Target, a YokE-like PH domain-containing protein: MNPILTAAKQLLHKEEKILSTLKCSLTGYTITHKVPYPGMLLATNQRLLFFSQYKNTFIAEFDYEKILSIETKRRIFDKKIIFYYEDEYITLGYITSSNVEAFIDLLQRNSKTSTGL

Starting nanobody, numbered sequentially along the chain: QVQLQESGGGLVQAGGSLRLSCAASGTILSTYFAGWYRQAPGKERELVAGILRSGSTLYADSVKGRFTISRDNAKNTVYLQMNSLKPEDTAVYYCAVSRRSWLSDLGDADYWGQGTQVTVSS

Computed backbone of the complex, before any changes:
Amino acid sequence: MNPILTAAKQLLHKEEKILSTLKCSLTGYTITHKVPYPGMLLATNQRLLFFSQYKNTFIAEFDYEKILSIETKRRIFDKKIIFYYEDEYITLGYITSSNVEAFIDLLQRNSKTSTGL
Amino acid sequence: QVQLQESGGGLVQAGGSLRLSCAASGTILSTYFAGWYRQAPGKERELVAGILRSGSTLYADSVKGRFTISRDNAKNTVYLQMNSLKPEDTAVYYCAVSRRSWLSDLGDADYWGQGTQVTVSS
Repeated sequence: MNPILTAAKQLLHKEEKILSTLKCSLTGYTITHKVPYPGMLLATNQRLLFFSQYKNTFIAEFDYEKILSIETKRRIFDKKIIFYYEDEYITLGYITSSNVEAFIDLLQRNSKTSTGL
Repeated sequence: QVQLQESGGGLVQAGGSLRLSCAASGTILSTYFAGWYRQAPGKERELVAGILRSGSTLYADSVKGRFTISRDNAKNTVYLQMNSLKPEDTAVYYCAVSRRSWLSDLGDADYWGQGTQVTVSS
């Protein structure tokens, strides 16, 4: 089992299930720290979690109902997921997982959003 | 205006226990991510324990099984129960909260308490 995933599972509530995971880097979450946080995005039946232990522990928690829009940008060698959460844009890049499209569909269903593009 | 008031620090023998409290005013604490951080002399500030808005908890490896973070919404207070204390736990302990949806051991929270000294003698 992936060590990051094992550590992240310790954050789960008793009845919480992981529905999908995405290996990626979180950027743009804090205005003062624009350095990528490489880690794992976990879509559960209750919430969206991002967990990283690269040099430093970083945990982000997102309520599905507070995700106001989801946008994807495709580059030749990189795909990015950008979602508007409360009053900030959250960017996920450096995605190395092959399930990106399925993950986006799941995120859209749980957040009750759709891409406008 | 958000204010955090820490209490419960002090001098204790190794193997002893302390309970730190962080009482919040000017906000509803459960709408924040909350954490306890510590800074020992000559070291950088580090995350000790955190509690997410959802109630999920996390701990630094060095304190797992010995420390417990909890939140009492009725008292608008976050606690750190510290058991089996060791000399290496000696530090200034800070309560901190963030409205953003994250916890980080970089110590970039929105509001900080003044800190309380914990000294563990051998």

All structures and binding effects described here were computed, and none was measured.

## Round 1: CDR1 and CDR2

F33M + S54G + S56R, applied to the starting nanobody, yielded a much looser predicted binder. Binder F33 had lain against target E61, S54 had hydrogen-bonded to target R47 and E61, and S56 to target H13, R47 and the L11 backbone. The variant could not be placed reliably. Glycine removed one hydroxyl and arginine replaced another with a long cation near target R47, plausibly dismantling this polar network.

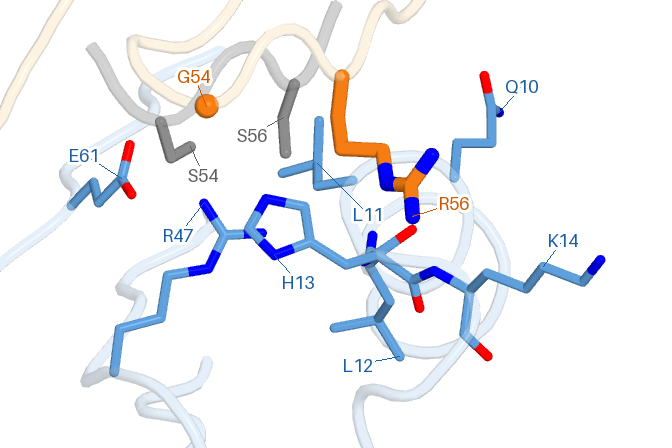
S56R and S54G near target L11, H13, R47 and E61, with old side chains gray, new ones orange and target residues blue. These views use one predicted model apiece and draw its polar contacts as dashes; some don't hold up in repeat predictions, and the text doesn't count them.

## Round 2: CDR3

R99T + W102Y + L103Y was a predicted gain for binding and became the baseline. The pose shifted. Binder W102 had rested on target Y29, T30, F58 and A60, whereas Y102 met target I31, F62, Y85 and E86 and made a backbone hydrogen bond with E61. Binder Y103 covered target I31, F58 and A60, while S104 took over the backbone bond from L103 to target I59. Binder position 99 had no lasting contact before or after. Two rings spread over a largely nonpolar surface may explain the gain, though no mutation was tested alone.

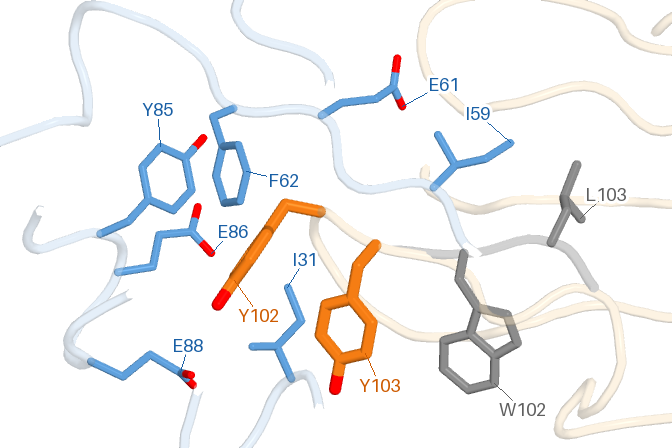
W102Y and L103Y near target I31, F62, Y85 and E86, with the old binder laid onto the new pose.

## Round 3: Positions 104 to 106

The binder bearing S104G + D105A + L106F was predicted to engage the target far less tightly than the baseline. Binder S104 and L106 had made backbone hydrogen bonds with target I59 and T57, and L106 had packed against both. In the shifted pose, G104 and F106 held no stable contact, and A105, like the aspartate before it, only grazed the target. Glycine's flexibility may have loosened the backbone pairing.

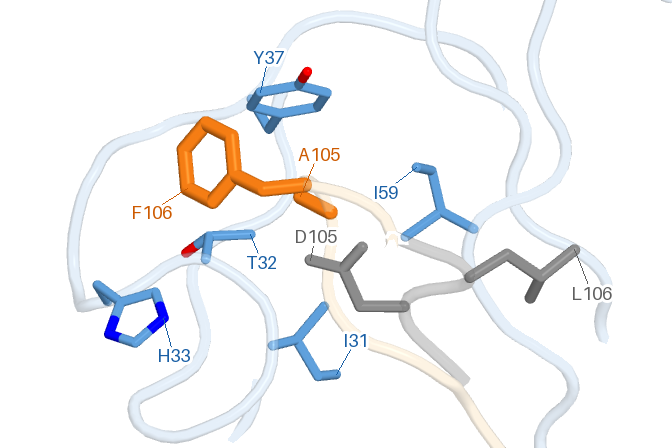
D105A and L106F near target I31, Y37 and I59, with the old binder laid onto the new pose.

## Round 4: Two serines

S54V + S101R yielded a far weaker predicted binder. Binder S54 had hydrogen-bonded to target H13, R47 and E61, and S101 to target E86. No dependable pose emerged. Valine cannot replace a hydroxyl's bonds, and arginine, although opposite in charge to target E86, may have been too long for the site.

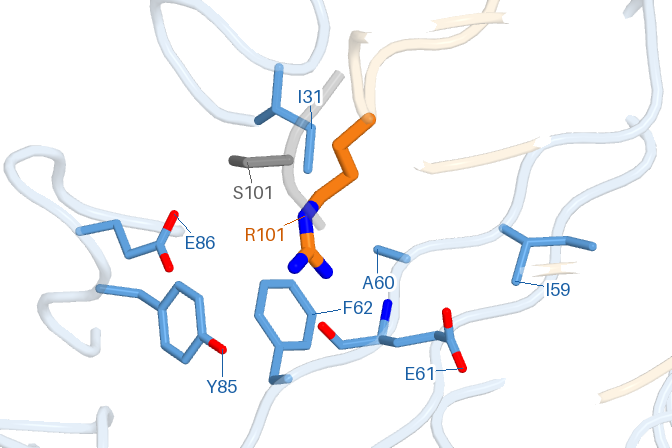
S101R near target E61, Y85 and E86, with the variant laid onto the earlier design's pose.

## Round 5: Two leucines and an aspartate

L52I + L58K + D105Y was a large predicted loss for binding. Binder L52 had packed against target I59 and E61, and L58 against target Q10, L11 and I59, while D105 was peripheral. The variant's placement was uncertain. A charged lysine beside nonpolar target L11 and I59 was a plausible liability, but the other mutations could have contributed.

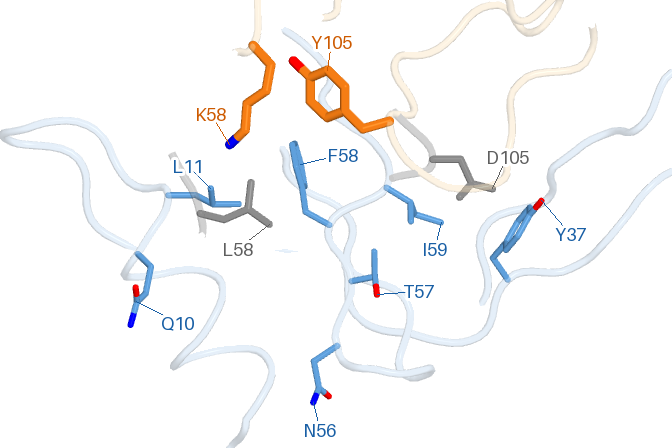
D105Y and L58K near target Q10, L11, F58 and I59.

## Round 6: Positions 59 and 106

The binder bearing Y59L + L106G was expected to engage the target less tightly than the baseline. Binder L59 lost the backbone hydrogen bond that Y59 had made to target Q10. Binder G106 gave up both the packing on target T57 and I59 and the backbone bond with T57. Binder Y102 also lost its backbone bond with target E61. A new contact from binder Y32 to E61 apparently did not compensate.

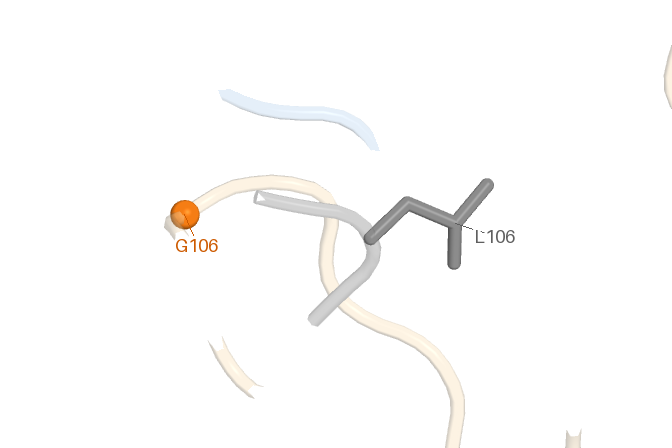
L106G, with the old binder laid onto the new pose and no target residue close enough to draw.

## Round 7: Larger side chains at 52 and 101

L52R + S101W, applied to the baseline, yielded a much looser binder in the prediction. No trustworthy pose was found. Arginine put a charge where binder L52 had leaned on target I59 and E61, and tryptophan put a bulky ring where S101 had bonded to target E86. As in round 4, crowding at binder position 101 was possible but unproven.

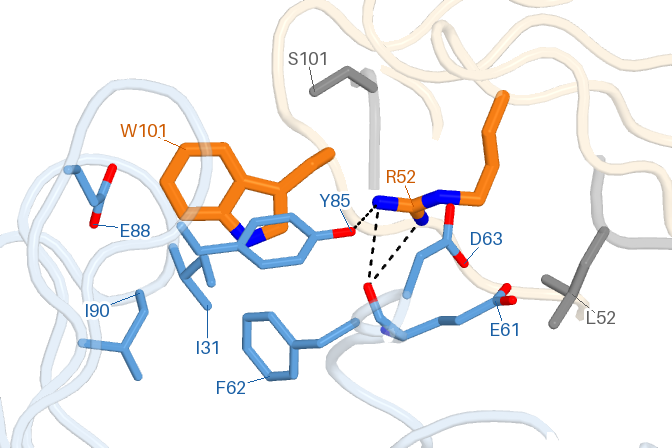
S101W and L52R near target E61, F62 and Y85.

## Round 8: Positions 55, 105 and 106

G55Q + D105R + L106W was a computed loss for binding. Binder position 55 still only brushed target H13. Binder R105 added a hydrogen bond to target Y37 and packing on F58, and W106 preserved the leucine's contacts with target T57 and I59. Binder L52, however, left target I59. With several contacts gained, the interface offered no clear explanation for the decline.

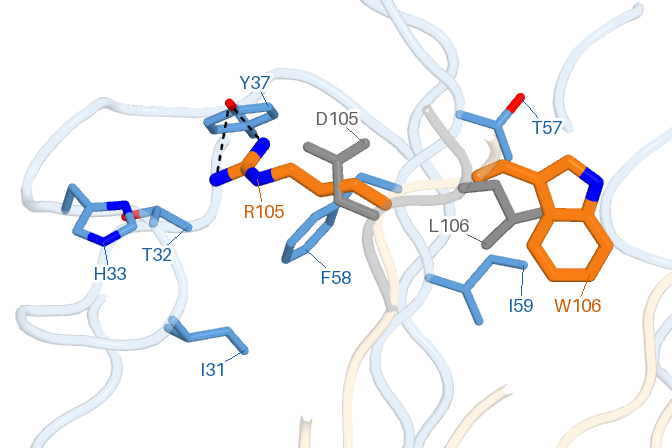
D105R and L106W near target Y37, T57, F58 and I59.

## Round 9: Positions 105 and 106

The binder bearing D105R + L106I engaged the target far less tightly than the baseline in the model. Binder R105 now hydrogen-bonded to the backbone of target I31, and I106 kept the contacts with target T57 and I59. Binder L52 again lost its packing on target I59, but that hardly accounted for so large a drop.

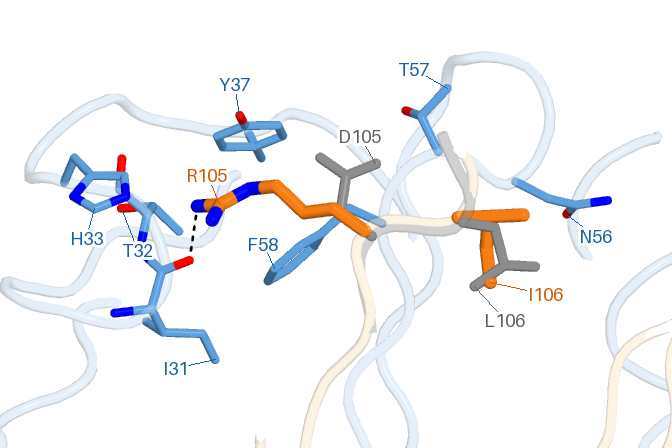
D105R and L106I near target I31, Y37 and T57.

## Round 10: Two isoleucines

L58I + Y102I yielded a much weaker predicted binder. In a shifted pose, binder I58 met target L11 and F58 instead of Q10, L11 and I59. Binder I102 moved to target L26, I31 and Y37, abandoning the tyrosine's contacts with F62, Y85 and E86 and its backbone bond with E61. Losing the ring probably removed an anchor, which a new salt bridge from binder R53 to target E86 did not make up for.

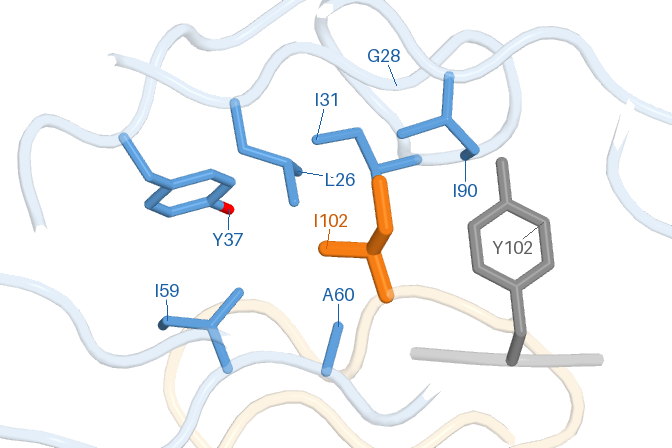
Y102I near target L26, I31 and Y37, with the old binder laid onto the new pose.

## Round 11: Positions 54, 57 and 103

S54A + T57N + Y103R was a large loss for predicted binding. The pose moved, and binder A54 lacked the serine's hydrogen bonds to target H13, R47 and E61. Binder R103 retained only target F58 from the patch that tyrosine had covered, while binder position 57 stayed marginal. Either the missing hydroxyl or a charge on that nonpolar patch could have been costly.

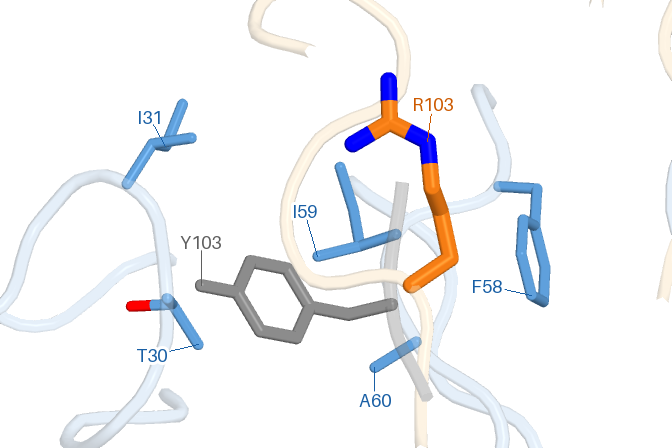
Y103R near target I31, F58 and A60.

## Round 12: Positions 103 to 105

The binder bearing Y103K + S104G + D105L was predicted to hold the target far less tightly than the baseline. Binder K103 made only glancing contact where tyrosine had packed on target I31, F58 and A60, and L105 remained peripheral. As in round 3, binder G104 lost the backbone bond with target I59, suggesting that glycine supported this pairing poorly.

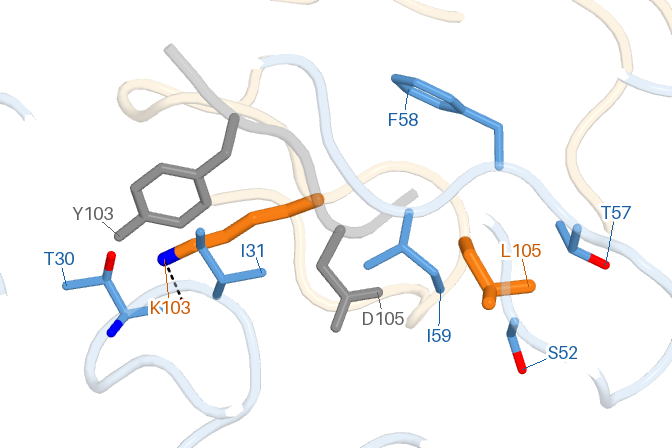
Y103K and D105L near target I31, F58 and I59, with the old binder laid onto the new pose.

## Round 13: More bulk in CDR3

Y103W + S104L + L106W, applied to the baseline, yielded a looser predicted binder. Binder W103 spread over target L26, I31, T32, Y37, I59 and A60, and L104 kept the backbone bond with I59 while packing on F58. Binder W106 still touched target T57 but lost the backbone pairing, bonding to the F58 backbone instead. Binder L52 left target I59, and Y59 left target Q10. The extra bulk may have gained local contact at the expense of the fit in CDR2.

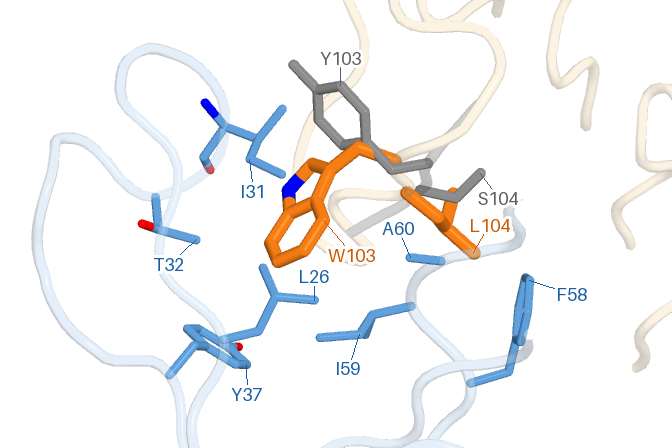
Y103W and S104L near target I31, Y37, F58 and I59.

## Round 14: Positions 58 and 104

L58I + S104A was a computed gain for binding and became the new baseline. Binder I58 packed on target F51 in place of Q10, L11 and I59. Binder A104 kept the backbone bond with target I59, so that bond did not need the serine hydroxyl. Which mutation helped was unresolved, but the result pointed to Y102I as the likelier source of the loss in round 10, which had also included L58I.

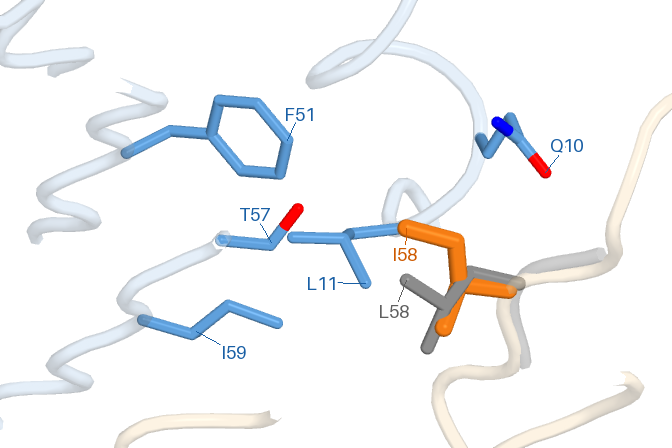
L58I near target Q10, L11, F51 and I59.

## Round 15: Positions 56, 101 and 102

The binder bearing S56F + S101G + Y102W was expected to engage the target much less tightly than the baseline. Its pose could not be established. The mutations removed the hydroxyls linking binder S56 to target L11, H13 and R47 and binder S101 to target E86. They also enlarged the ring lying against target F62 and Y85. Tryptophan at 102 had been compatible with the starting pose, so it could not simply be assigned the blame.

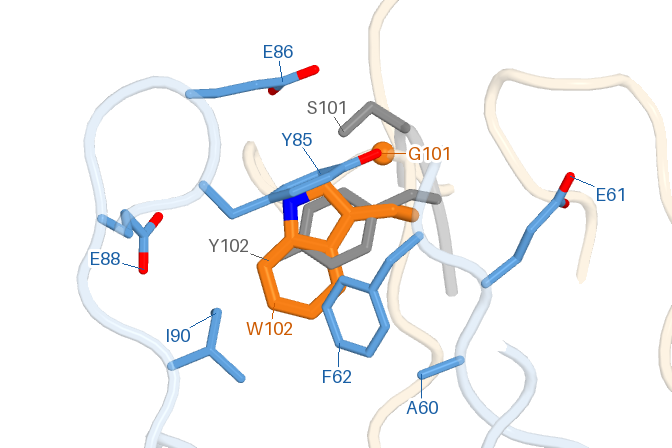
Y102W and S101G near target E61, F62, Y85 and E86.

## Round 16: Positions 56, 57 and 103

S56R + T57V + Y103E yielded a far looser binder in the prediction. As in round 1, a variant with arginine at binder position 56, near target R47, had no reliable pose. Glutamate also replaced the ring on target I31, F58 and A60 with a charge that would be costly to bury. Binder T57 had only skimmed target Q10 and L11, making it a less likely cause.

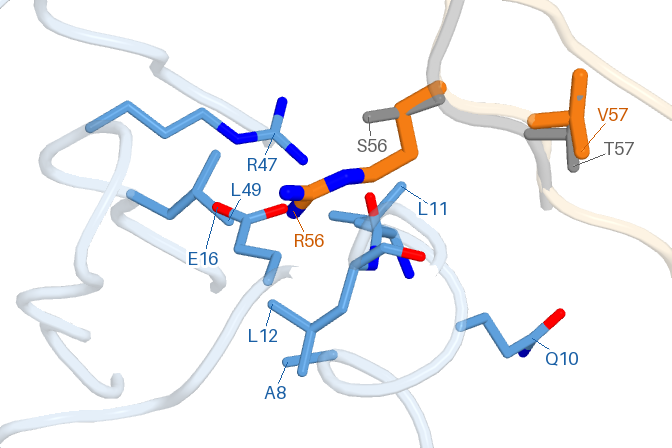
S56R and T57V near target Q10, L11 and R47, with the variant laid onto the earlier design's pose.

## Round 17: Positions 29, 31 and 108

L29S + T31I + D108N was a predicted gain for binding and became the baseline. None of these binder positions, two in CDR1 and one in CDR3, held a persistent target contact before or after. The contacts therefore left the gain unexplained, although an indirect effect on loop shape or charge was possible.

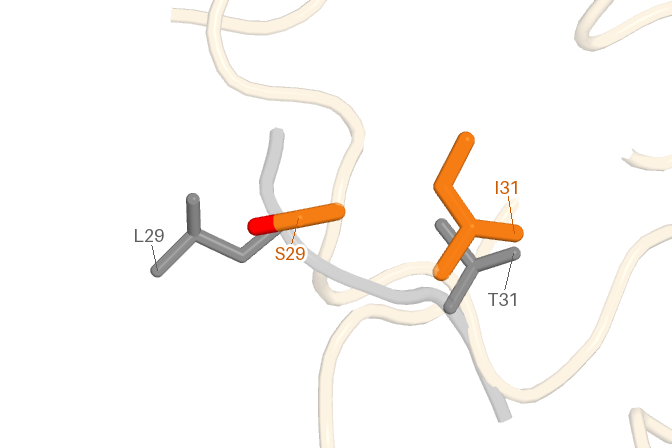
L29S and T31I, with no target residue close enough to draw.

## The resulting design

The best design carried R99T + W102Y + L103Y from round 2, L58I + S104A from round 14 and L29S + T31I + D108N from round 17. It was predicted to bind far better than the starting nanobody, with a confidently modelled interface.

Final sequence: QVQLQESGGGLVQAGGSLRLSCAASGTISSIYFAGWYRQAPGKERELVAGILRSGSTIYADSVKGRFTISRDNAKNTVYLQMNSLKPEDTAVYYCAVSTRSYYADLGNADYWGQGTQVTVSS

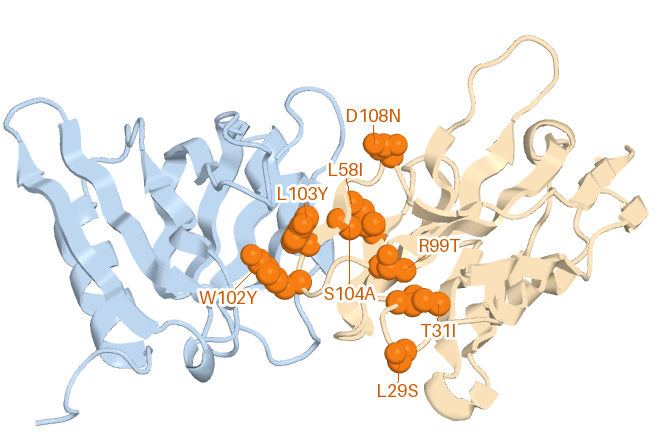
The whole final complex, with the target pale blue, the binder pale orange and side chains that differ from the start as orange spheres.

## What the predictions favored

The predictions favored a CDR3 that paired its backbone with the target strand and adjoining loop, through binder Y102 to target E61, A104 to target I59 and L106 to target T57. Tyrosines suited binder positions 102 and 103, together covering target I31, F58, A60, F62 and Y85. A small side chain other than glycine suited 104, and leucine suited 106.

Small hydroxyl side chains were favored at the polar sites, with binder S54 and S56 bonding to target H13, R47 and E61, and S101 to target E86. Aliphatic residues supplied the CDR2 packing, with binder L52 on target I59 and E61 and binder I58 on target F51. Further hydrogen bonds joined binder Y32 to target E61, the Y59 backbone to target Q10, and D105 to target N56.

The predictions disfavored variants that replaced those three serines or D105, put a charge at binder position 52, 58 or 103, placed glycine at 104 or 106, or added bulk across CDR3. Because every round combined mutations, these preferences remained inferences about individual positions.